# Fitting a two-helix minibinder to the Prp protease

The surface covered by this 74-residue minibinder was mostly β-strand, with hydrophobic patches set among charged side chains. It belonged to the ribosomal processing cysteine protease Prp from an Oscillospiraceae bacterium. All structures and binding effects here were computed from models of the interface, and none was measured.

Target sequence: MTVICFLMREDVIIGFDMKGHSGAGKKGSDIVCAAISSAAYMTVNTITDVLAVKAQVEVSDGSMKLLVGSGDAEKCAATLKGFMLHMKQLARQKPHNIKIMTVNSGKEHYYA

Starting binder, the first lead: SSDMTELLRLMIIYADEFKEMAEEVKEEIKELKEEGDEGDEEKKEEIEELEDILEFLEDAAADYEEIIERELNQ

In silico complex, binder last:
């Protein structure tokens, strides 16, 4: 199962943290994981290279994190919202493979 | 513009939120295990899902703490 948590501040998405479950089956049985990773890379590359935003990015095997500051939140909002909506739609089709969560810096937690 | 000081403050906040959520998930797992005295398959699947979420939350908090420590120690 891949968990994707969207990081919110004042109801604006300012980042995400995602991790796939390693050691599950062969790669061919985890096409969903590849689709998630491709969308996540597109999101990160748009923010860092197209929008030229300096973001905190950490990437390792099966894991990806991105965080932007408040000064850049508006600039990244459409890109991050697009990624969240895309992941929510994919999770509706693959509910056993994808879990979507949100964390607001103001105290609310959501399990999707 | 974003700077490292603001990003570190946000990471501290999110690490604390992940830890709080992890404690809530632990309690939920505990309650499900106390309810399931028959080996209910639906509860086993629910517990496995919650254990995956718990692993994510604990790892996410630990990762942010590592990044924060790295940046504070230069």
């Amino acid at each position: 199962m891949t968990v994707i948590c969207f990081l919110m501040r004042e109801d604006v998405i300012i980042g995400f943290d995602m991790k796939g479950h390693s050691g599950a089956g062969k790669k061919g049985s985890d096409i969903v994981c590849a689709a998630i990773s491709s969308a996540a890379y597109m999101t990160v590359n748009t923010i860092t290279d197209v929008l030229a935003v300096k973001a905190q990015v950490e990437v390792s095997d099966g894991s990806m994190k991105l965080l932007v500051g408040s000064g850049d939140a508006e600039k990244c909002a459409a890109t991050l919202k697009g990624f969240m909506l895309h992941m929510k739609q994919l999770a509706r089709q693959k509910p056993h493979n994808i879990k979507i969560m949100t964390v607001n810096s103001g105290k609310e937690h959501y399990y999707a | 513009s974003s700077d490292m000081t603001e990003l570190l403050r946000l990471m501290i906040i999110y690490a604390d939120e992940f830890k709080e959520m992890a404690e809530e998930v632990k309690e939920e797992i505990k309650e499900l295990k106390e309810e399931g005295d028959e080996g209910d398959e639906e509860k086993k699947e629910e517990i496995e899902e919650l254990e995956d979420i718990l692993e994510f939350l604990e790892d996410a908090a630990a990762d942010y703490e590592e990044i924060i420590e790295r940046e504070l120690n230069q």

Every swap was in the binder, and the contact partners named were the target's.

## 1. Positions 11, 14 and 63

The swaps were methionine 11 to threonine, tyrosine 14 to tryptophan and aspartate 63 to glutamate. Met11 had touched target Gln56 and Leu67, Tyr14 target Leu7, Ile14, Val103 and Ser105, and Asp63 target Lys65. Following the swaps, predicted binding was sharply reduced. Trp14 kept most contacts, but Thr11 lost its partners and Glu63, though paired with Lys19, approached the like-charged Asp17. Both changes plausibly hurt.

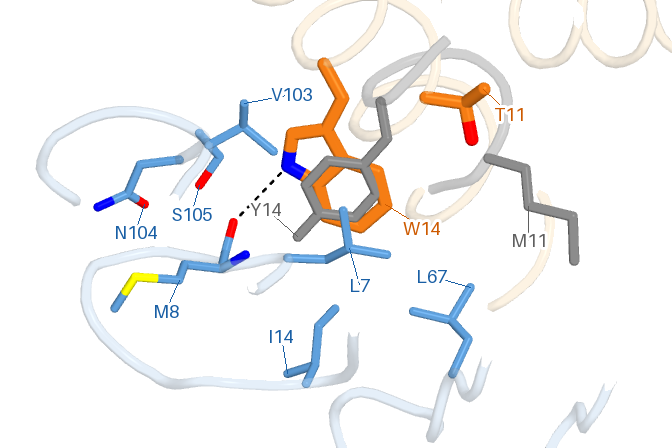
Tyrosine 14 to tryptophan and methionine 11 to threonine near target Ile14, Leu67 and Val103, with old side chains gray, new ones orange and target residues blue. In every panel, a dashed line is a polar contact in that particular model; some don't hold up in repeat predictions, and the text doesn't count them.

## 2. Positions 14, 56 and 67

This variant combined tyrosine 14 to arginine, phenylalanine 56 to tyrosine and isoleucine 67 to tyrosine. Besides packing, Tyr14 had hydrogen-bonded to the target's Met8 backbone. Phe56 had covered Val3, Cys5 and Asp17 through Lys19, and Ile67 had touched Glu58. In simulations, the variant bound far less favorably than the current lead. Its placement was too uncertain to interpret contacts.

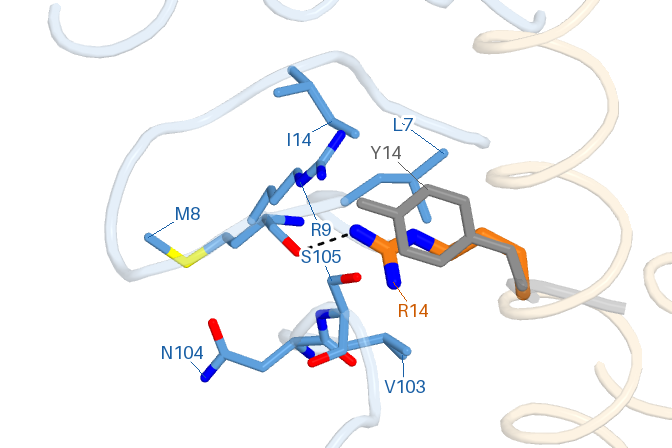
Tyrosine 14 to arginine near target Leu7, Met8 and Ile14.

## 3. Positions 6, 56 and 64

Glutamate 6 to tryptophan accompanied phenylalanine 56 to tyrosine and tyrosine 64 to glutamate. Glu6 had hydrogen-bonded to target Ser70, Phe56 had lain over Cys5, and Tyr64 had grazed Asp17. With these swaps, predicted affinity fell steeply. Tyr56 gained hydrogen bonds to Asp17, but Trp6 made none to Ser70. Glu64 paired with Lys65 while approaching Asp17, probably adding repulsion.

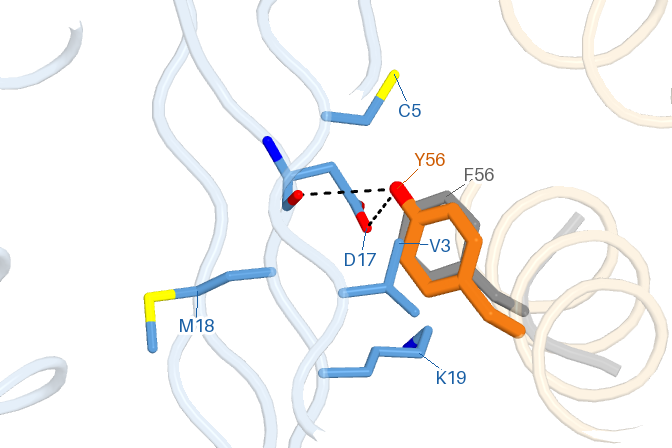
Phenylalanine 56 to tyrosine near target Val3, Cys5 and Asp17.

## 4. Positions 2, 55 and 63

The swaps were serine 2 to alanine, glutamate 55 to glycine and aspartate 63 to lysine. Ser2 had hydrogen-bonded to target Gly69 and Asp72, Glu55 had brushed His21, and Asp63 had paired with Lys65. Modelled affinity sank below the current lead's. Ala2 kept only its backbone bond to Asp72, and Lys63 lost the salt bridge. Glycine may also have loosened the helix.

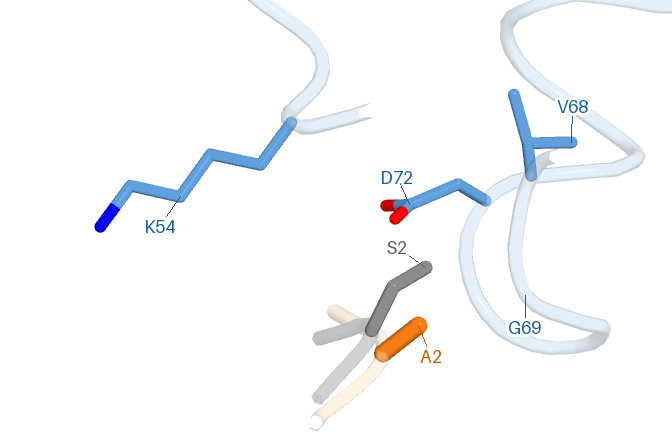
Serine 2 to alanine near target Gly69 and Asp72.

## 5. Positions 13, 45 and 49

Isoleucine 13 to glutamate came with glutamate 45 to arginine and glutamate 49 to aspartate. Ile13 had touched target Ser105 and Glu49 target Met1, while Glu45 had no stable partner. Checked in silico, this looked like an upgrade, and it became the current lead. Glu13 still touched Ser105, Arg45 remained unpartnered and Asp49 only grazed Met1, so the contacts left the gain unexplained.

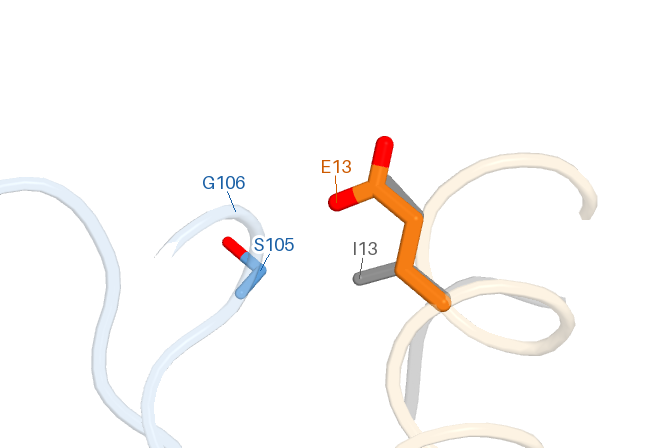
Isoleucine 13 to glutamate beside target Ser105 and Gly106.

## 6. Positions 6, 17 and 45

This variant carried glutamate 6 to aspartate, glutamate 17 to alanine and arginine 45 to glutamine. Glu6 had engaged target Arg9 and Ser70, Glu17 had touched Val103, and Arg45 had been free. Predicted binding was essentially unaltered, so the lead stood. Ala17 only skimmed the target and Asp6 lost the Arg9 salt bridge, but the retained Ser70 hydrogen bonds may have sufficed.

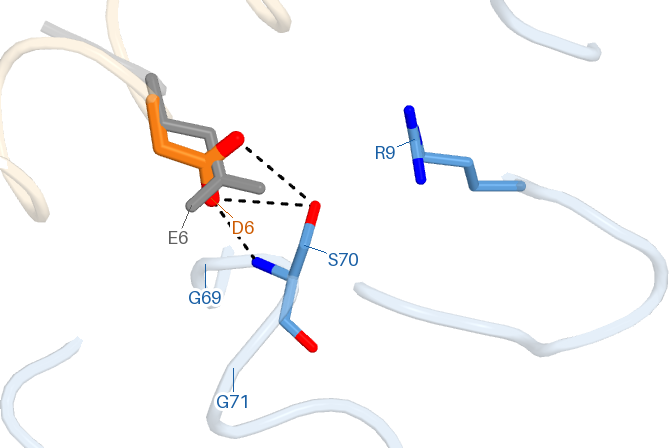
Glutamate 6 to aspartate near target Arg9 and Ser70.

## 7. Positions 1, 7 and 21

The swaps were serine 1 to lysine, leucine 7 to threonine and methionine 21 to leucine. Ser1 had been free, Leu7 had rested on target Leu67 and Val68, and Met21 on Val103. The modelled variant bound far less favorably than the current lead. Thr7 traded Val68 for Gln56, and Leu21 hardly reached Val103, suggesting poorer hydrophobic coverage.

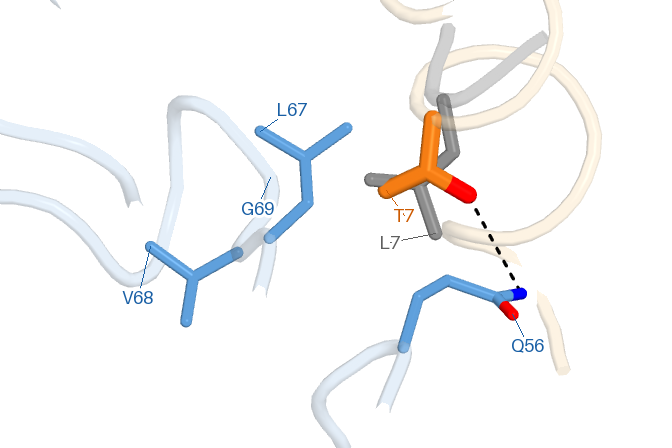
Leucine 7 to threonine near target Gln56, Leu67 and Val68.

## 8. Positions 18, 53 and 60

Phenylalanine 18 to tyrosine joined isoleucine 53 to valine and alanine 60 to methionine. Phe18 had touched target Cys5 and Val103, Ile53 had touched Lys99 and Met101, and Ala60 had scarcely reached Asp17 and Lys19. Predicted affinity climbed, making this the current lead. Val53 kept Met101, Met60 lay against Asp17 and Lys19, and both Tyr18 and the binder's Tyr64 hydrogen-bonded to Asp17. Surrounding that carboxylate with neutral donors and packing probably helped, though no swap was tested alone.

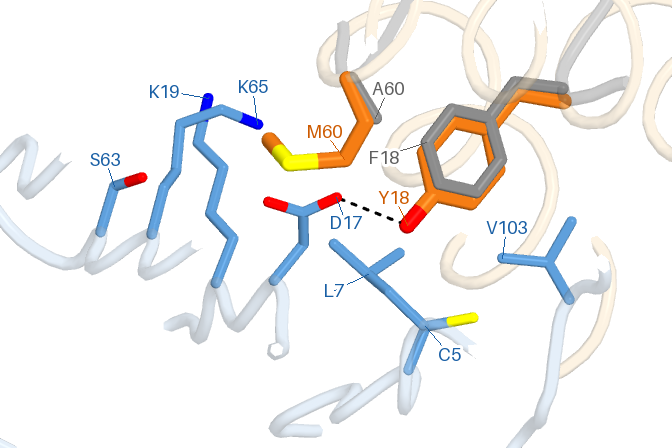
Phenylalanine 18 to tyrosine and alanine 60 to methionine near target Cys5, Asp17 and Lys19.

## 9. Positions 13, 18 and 59

The swaps were glutamate 13 to isoleucine, tyrosine 18 to aspartate and aspartate 59 to glutamine. The old residues had engaged target Ser105, Asp17 and Lys19, respectively. Computed affinity sank far below the current lead's. Ile13 kept its contact, but Asp18 merely grazed Val103 and Gln59 lost the salt bridge. Both tyrosine bonds to Asp17 vanished, a likely contributor.

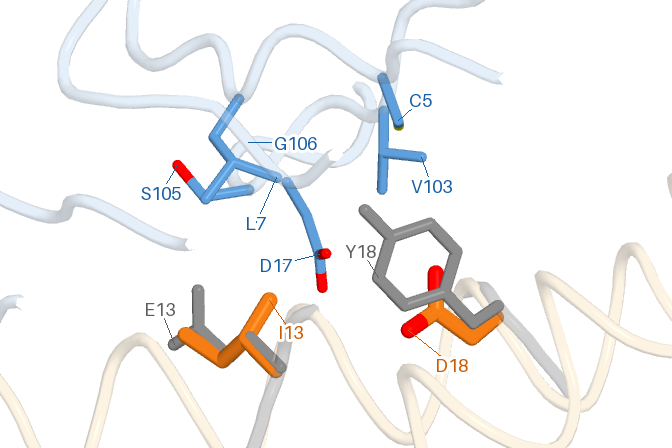
Tyrosine 18 to aspartate and glutamate 13 to isoleucine near target Asp17, Val103 and Ser105.

## 10. Positions 14, 56 and 70

Tyrosine 14 to valine came with phenylalanine 56 to tryptophan and arginine 70 to glycine. Tyr14 had spanned target Ile14 and Val103, Phe56 had covered Val3 and Cys5, and Arg70 had paired with Glu58. In silico, this looked like a major downgrade. Trp56 added backbone hydrogen bonds, which apparently could not compensate for Val14 reaching only target Leu7 and Gly70 reaching nothing.

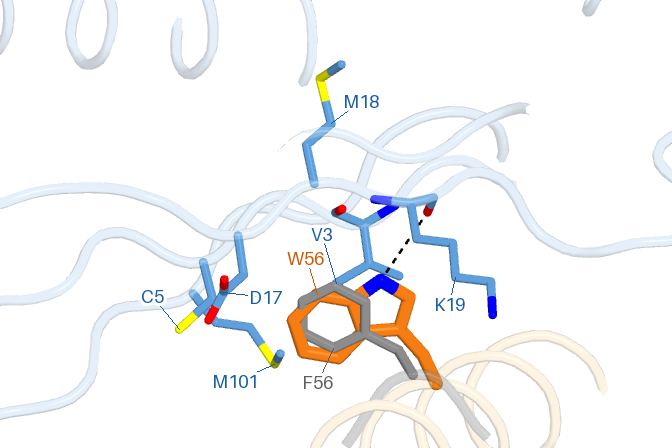
Phenylalanine 56 to tryptophan near target Val3, Lys19 and Met101.

## 11. Positions 14, 17 and 49

This variant combined tyrosine 14 to arginine, glutamate 17 to tryptophan and aspartate 49 to tryptophan. Tyr14 and Glu17 had shared target Val103, and Asp49 had touched Met1. Afterward, predicted binding was greatly reduced. The tryptophans added His109 and Lys99, but Arg14 retained only target Leu7. A flexible, charged side chain probably covered this hydrophobic patch poorly.

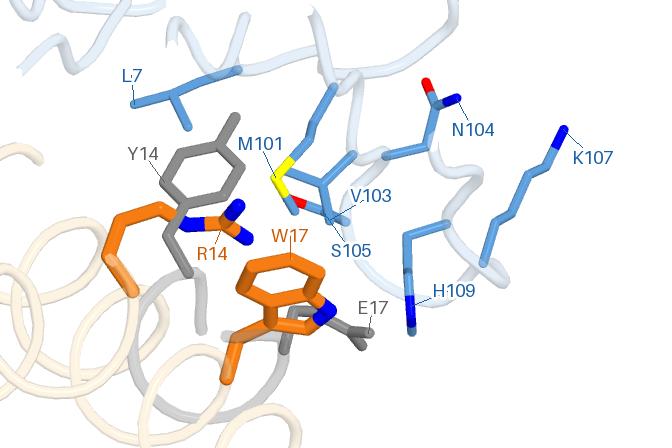
Tyrosine 14 to arginine and glutamate 17 to tryptophan near target Leu7, Val103 and His109.

## 12. Positions 13, 20 and 55

The swaps were glutamate 13 to aspartate, glutamate 20 to isoleucine and glutamate 55 to glutamine. Glu13 had touched target Ser105, Glu20 had paired with Lys107, and Glu55 had brushed His21. In simulations, the variant bound about as favorably as the current lead, which stayed. Asp13 kept Ser105 while the other two lost contact, suggesting the Lys107 salt bridge was dispensable.

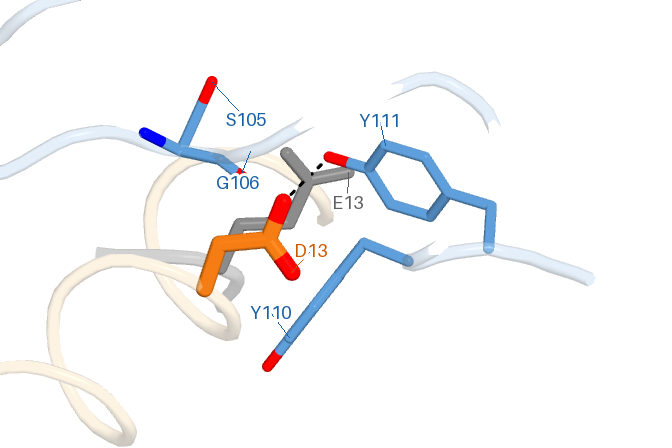
Glutamate 13 to aspartate beside target Ser105 and Gly106.

## 13. Positions 6, 21 and 53

Glutamate 6 to arginine accompanied methionine 21 to phenylalanine and valine 53 to leucine. The old residues had engaged target Ser70, Val103 and Met101, respectively. Predicted affinity dropped sharply. Phe21 shifted to Met101 and Leu53 to Lys99, while Arg6 lost contact altogether. Losing the Ser70 hydrogen bonds may again have mattered.

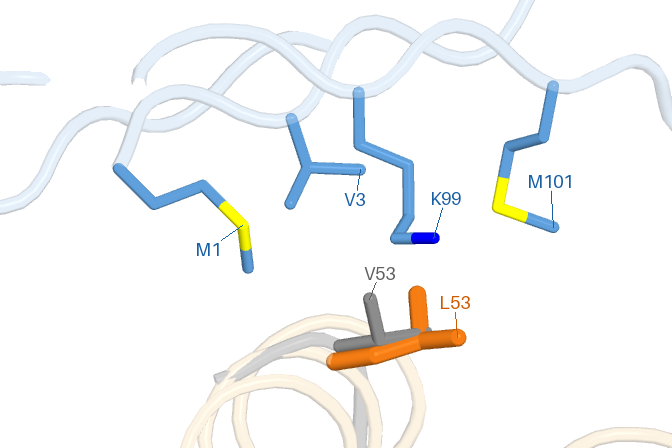
Valine 53 to leucine near target Lys99 and Met101.

## 14. Positions 45, 60 and 64

The swaps were arginine 45 to glutamine, methionine 60 to tyrosine and tyrosine 64 to glutamate. In this lead, Arg45 had touched target His96, Met60 had covered Asp17 and Lys19, and Tyr64 had hydrogen-bonded to Asp17. Modelled affinity ended far below the current lead's. Gln45 kept His96 and Tyr60 added contacts, but Glu64 disengaged, consistent with an acid being unsuitable beside Asp17.

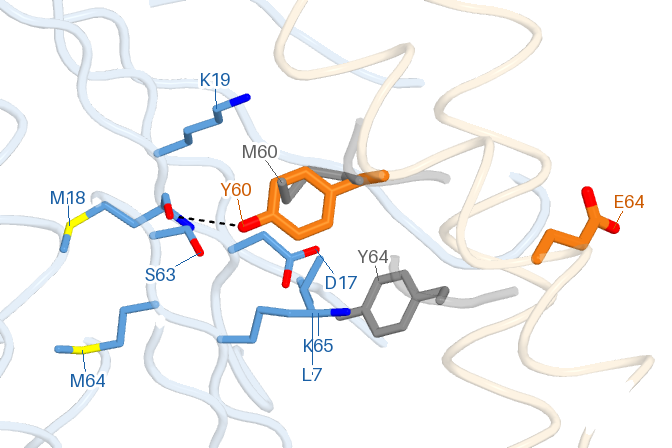
Methionine 60 to tyrosine and tyrosine 64 to glutamate near target Asp17, Lys19 and Lys65.

## 15. Positions 7, 10 and 13

This variant carried leucine 7 to isoleucine, leucine 10 to phenylalanine and glutamate 13 to serine. Both leucines had touched target Leu67, and Glu13 had touched Ser105. Checked in silico, it looked like a wash, and the lead remained. Ile7 held Leu67, Phe10 lay on Arg9 and Ile14, and Ser13 skimmed Ser105. Hydrophobic coverage was apparently still adequate.

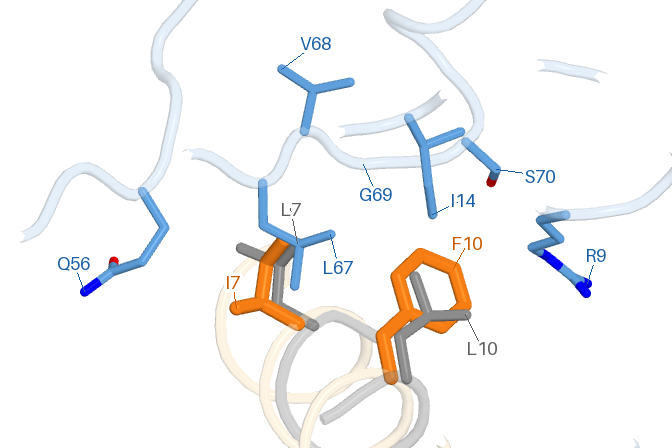
Leucine 10 to phenylalanine and leucine 7 to isoleucine near target Arg9, Ile14 and Leu67.

## 16. Positions 7, 49 and 60

The swaps were leucine 7 to phenylalanine, aspartate 49 to leucine and methionine 60 to leucine. Leu7 had touched target Leu67 and Val68, Asp49 target Met1, and Met60 target Asp17 and Lys19. Following the swaps, predicted binding was much weaker. Phe7 gained neighbors and Leu49 kept Met1, but Leu60 only grazed Asp17, and the binder's Phe56 lost it. Looser packing there may have been responsible.

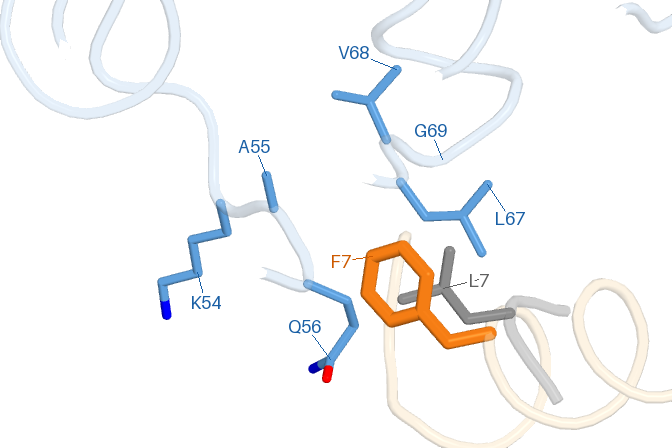
Leucine 7 to phenylalanine near target Ala55, Gln56, Leu67 and Val68.

## 17. Positions 9, 17 and 45

Arginine 9 to asparagine joined glutamate 17 to alanine and arginine 45 to glutamine. Arg9 had no stable partner, Glu17 had touched target Val103, and Arg45 target His96. The modelled variant bound about as favorably as the current lead and was not kept. Asn9 stayed free, Ala17 met His109 and Gln45 retained His96, suggesting tolerant positions.

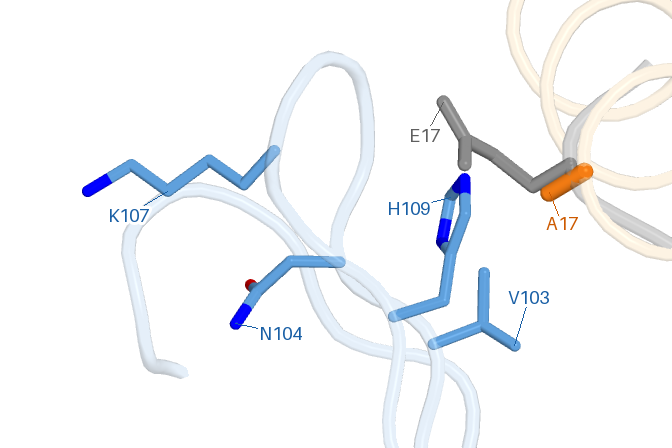
Glutamate 17 to alanine near target Val103 and His109.

## What the predictions favor

Variant 8, which included the swaps of variant 5, was the best design. Its interface was confidently modelled, and its predicted binding was far better than the starting binder's.

Final binder: SSDMTELLRLMIEYADEYKEMAEEVKEEIKELKEEGDEGDEEKKREIEDLEDVLEFLEDMAADYEEIIERELNQ

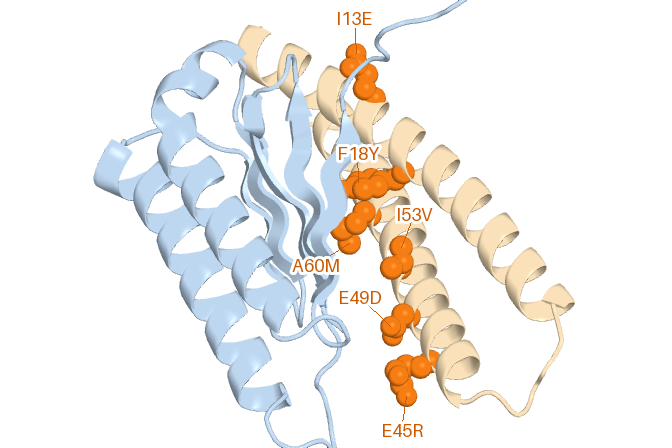
The final complex, with the target pale blue, the binder pale orange and side chains differing from the start shown as orange spheres.

Because swaps came in groups, individual preferences remained inferences. The predictions favored two aromatic anchors on the binder: Tyr14 over target Leu7, Ile14 and Val103, and Phe56 over target Val3 and Cys5. Every variant replacing either fared far worse. Around target Asp17, they favored hydrogen bonds from the binder's Tyr18 and Tyr64, with Met60 packed alongside.

Elsewhere on the binder, the models preferred an acid at 6 for target Ser70, leucine or isoleucine at 7 and methionine at 11 for Leu67, and methionine at 21 for Val103. Asp59 and Arg70 supplied salt bridges to target Lys19 and Glu58. Binder positions 9, 13, 17, 20 and 45 appeared more forgiving. The changes to avoid were acids near target Asp17, shortened hydrophobic side chains at 11 or 14, and extra bulk that gained contacts at the expense of established ones.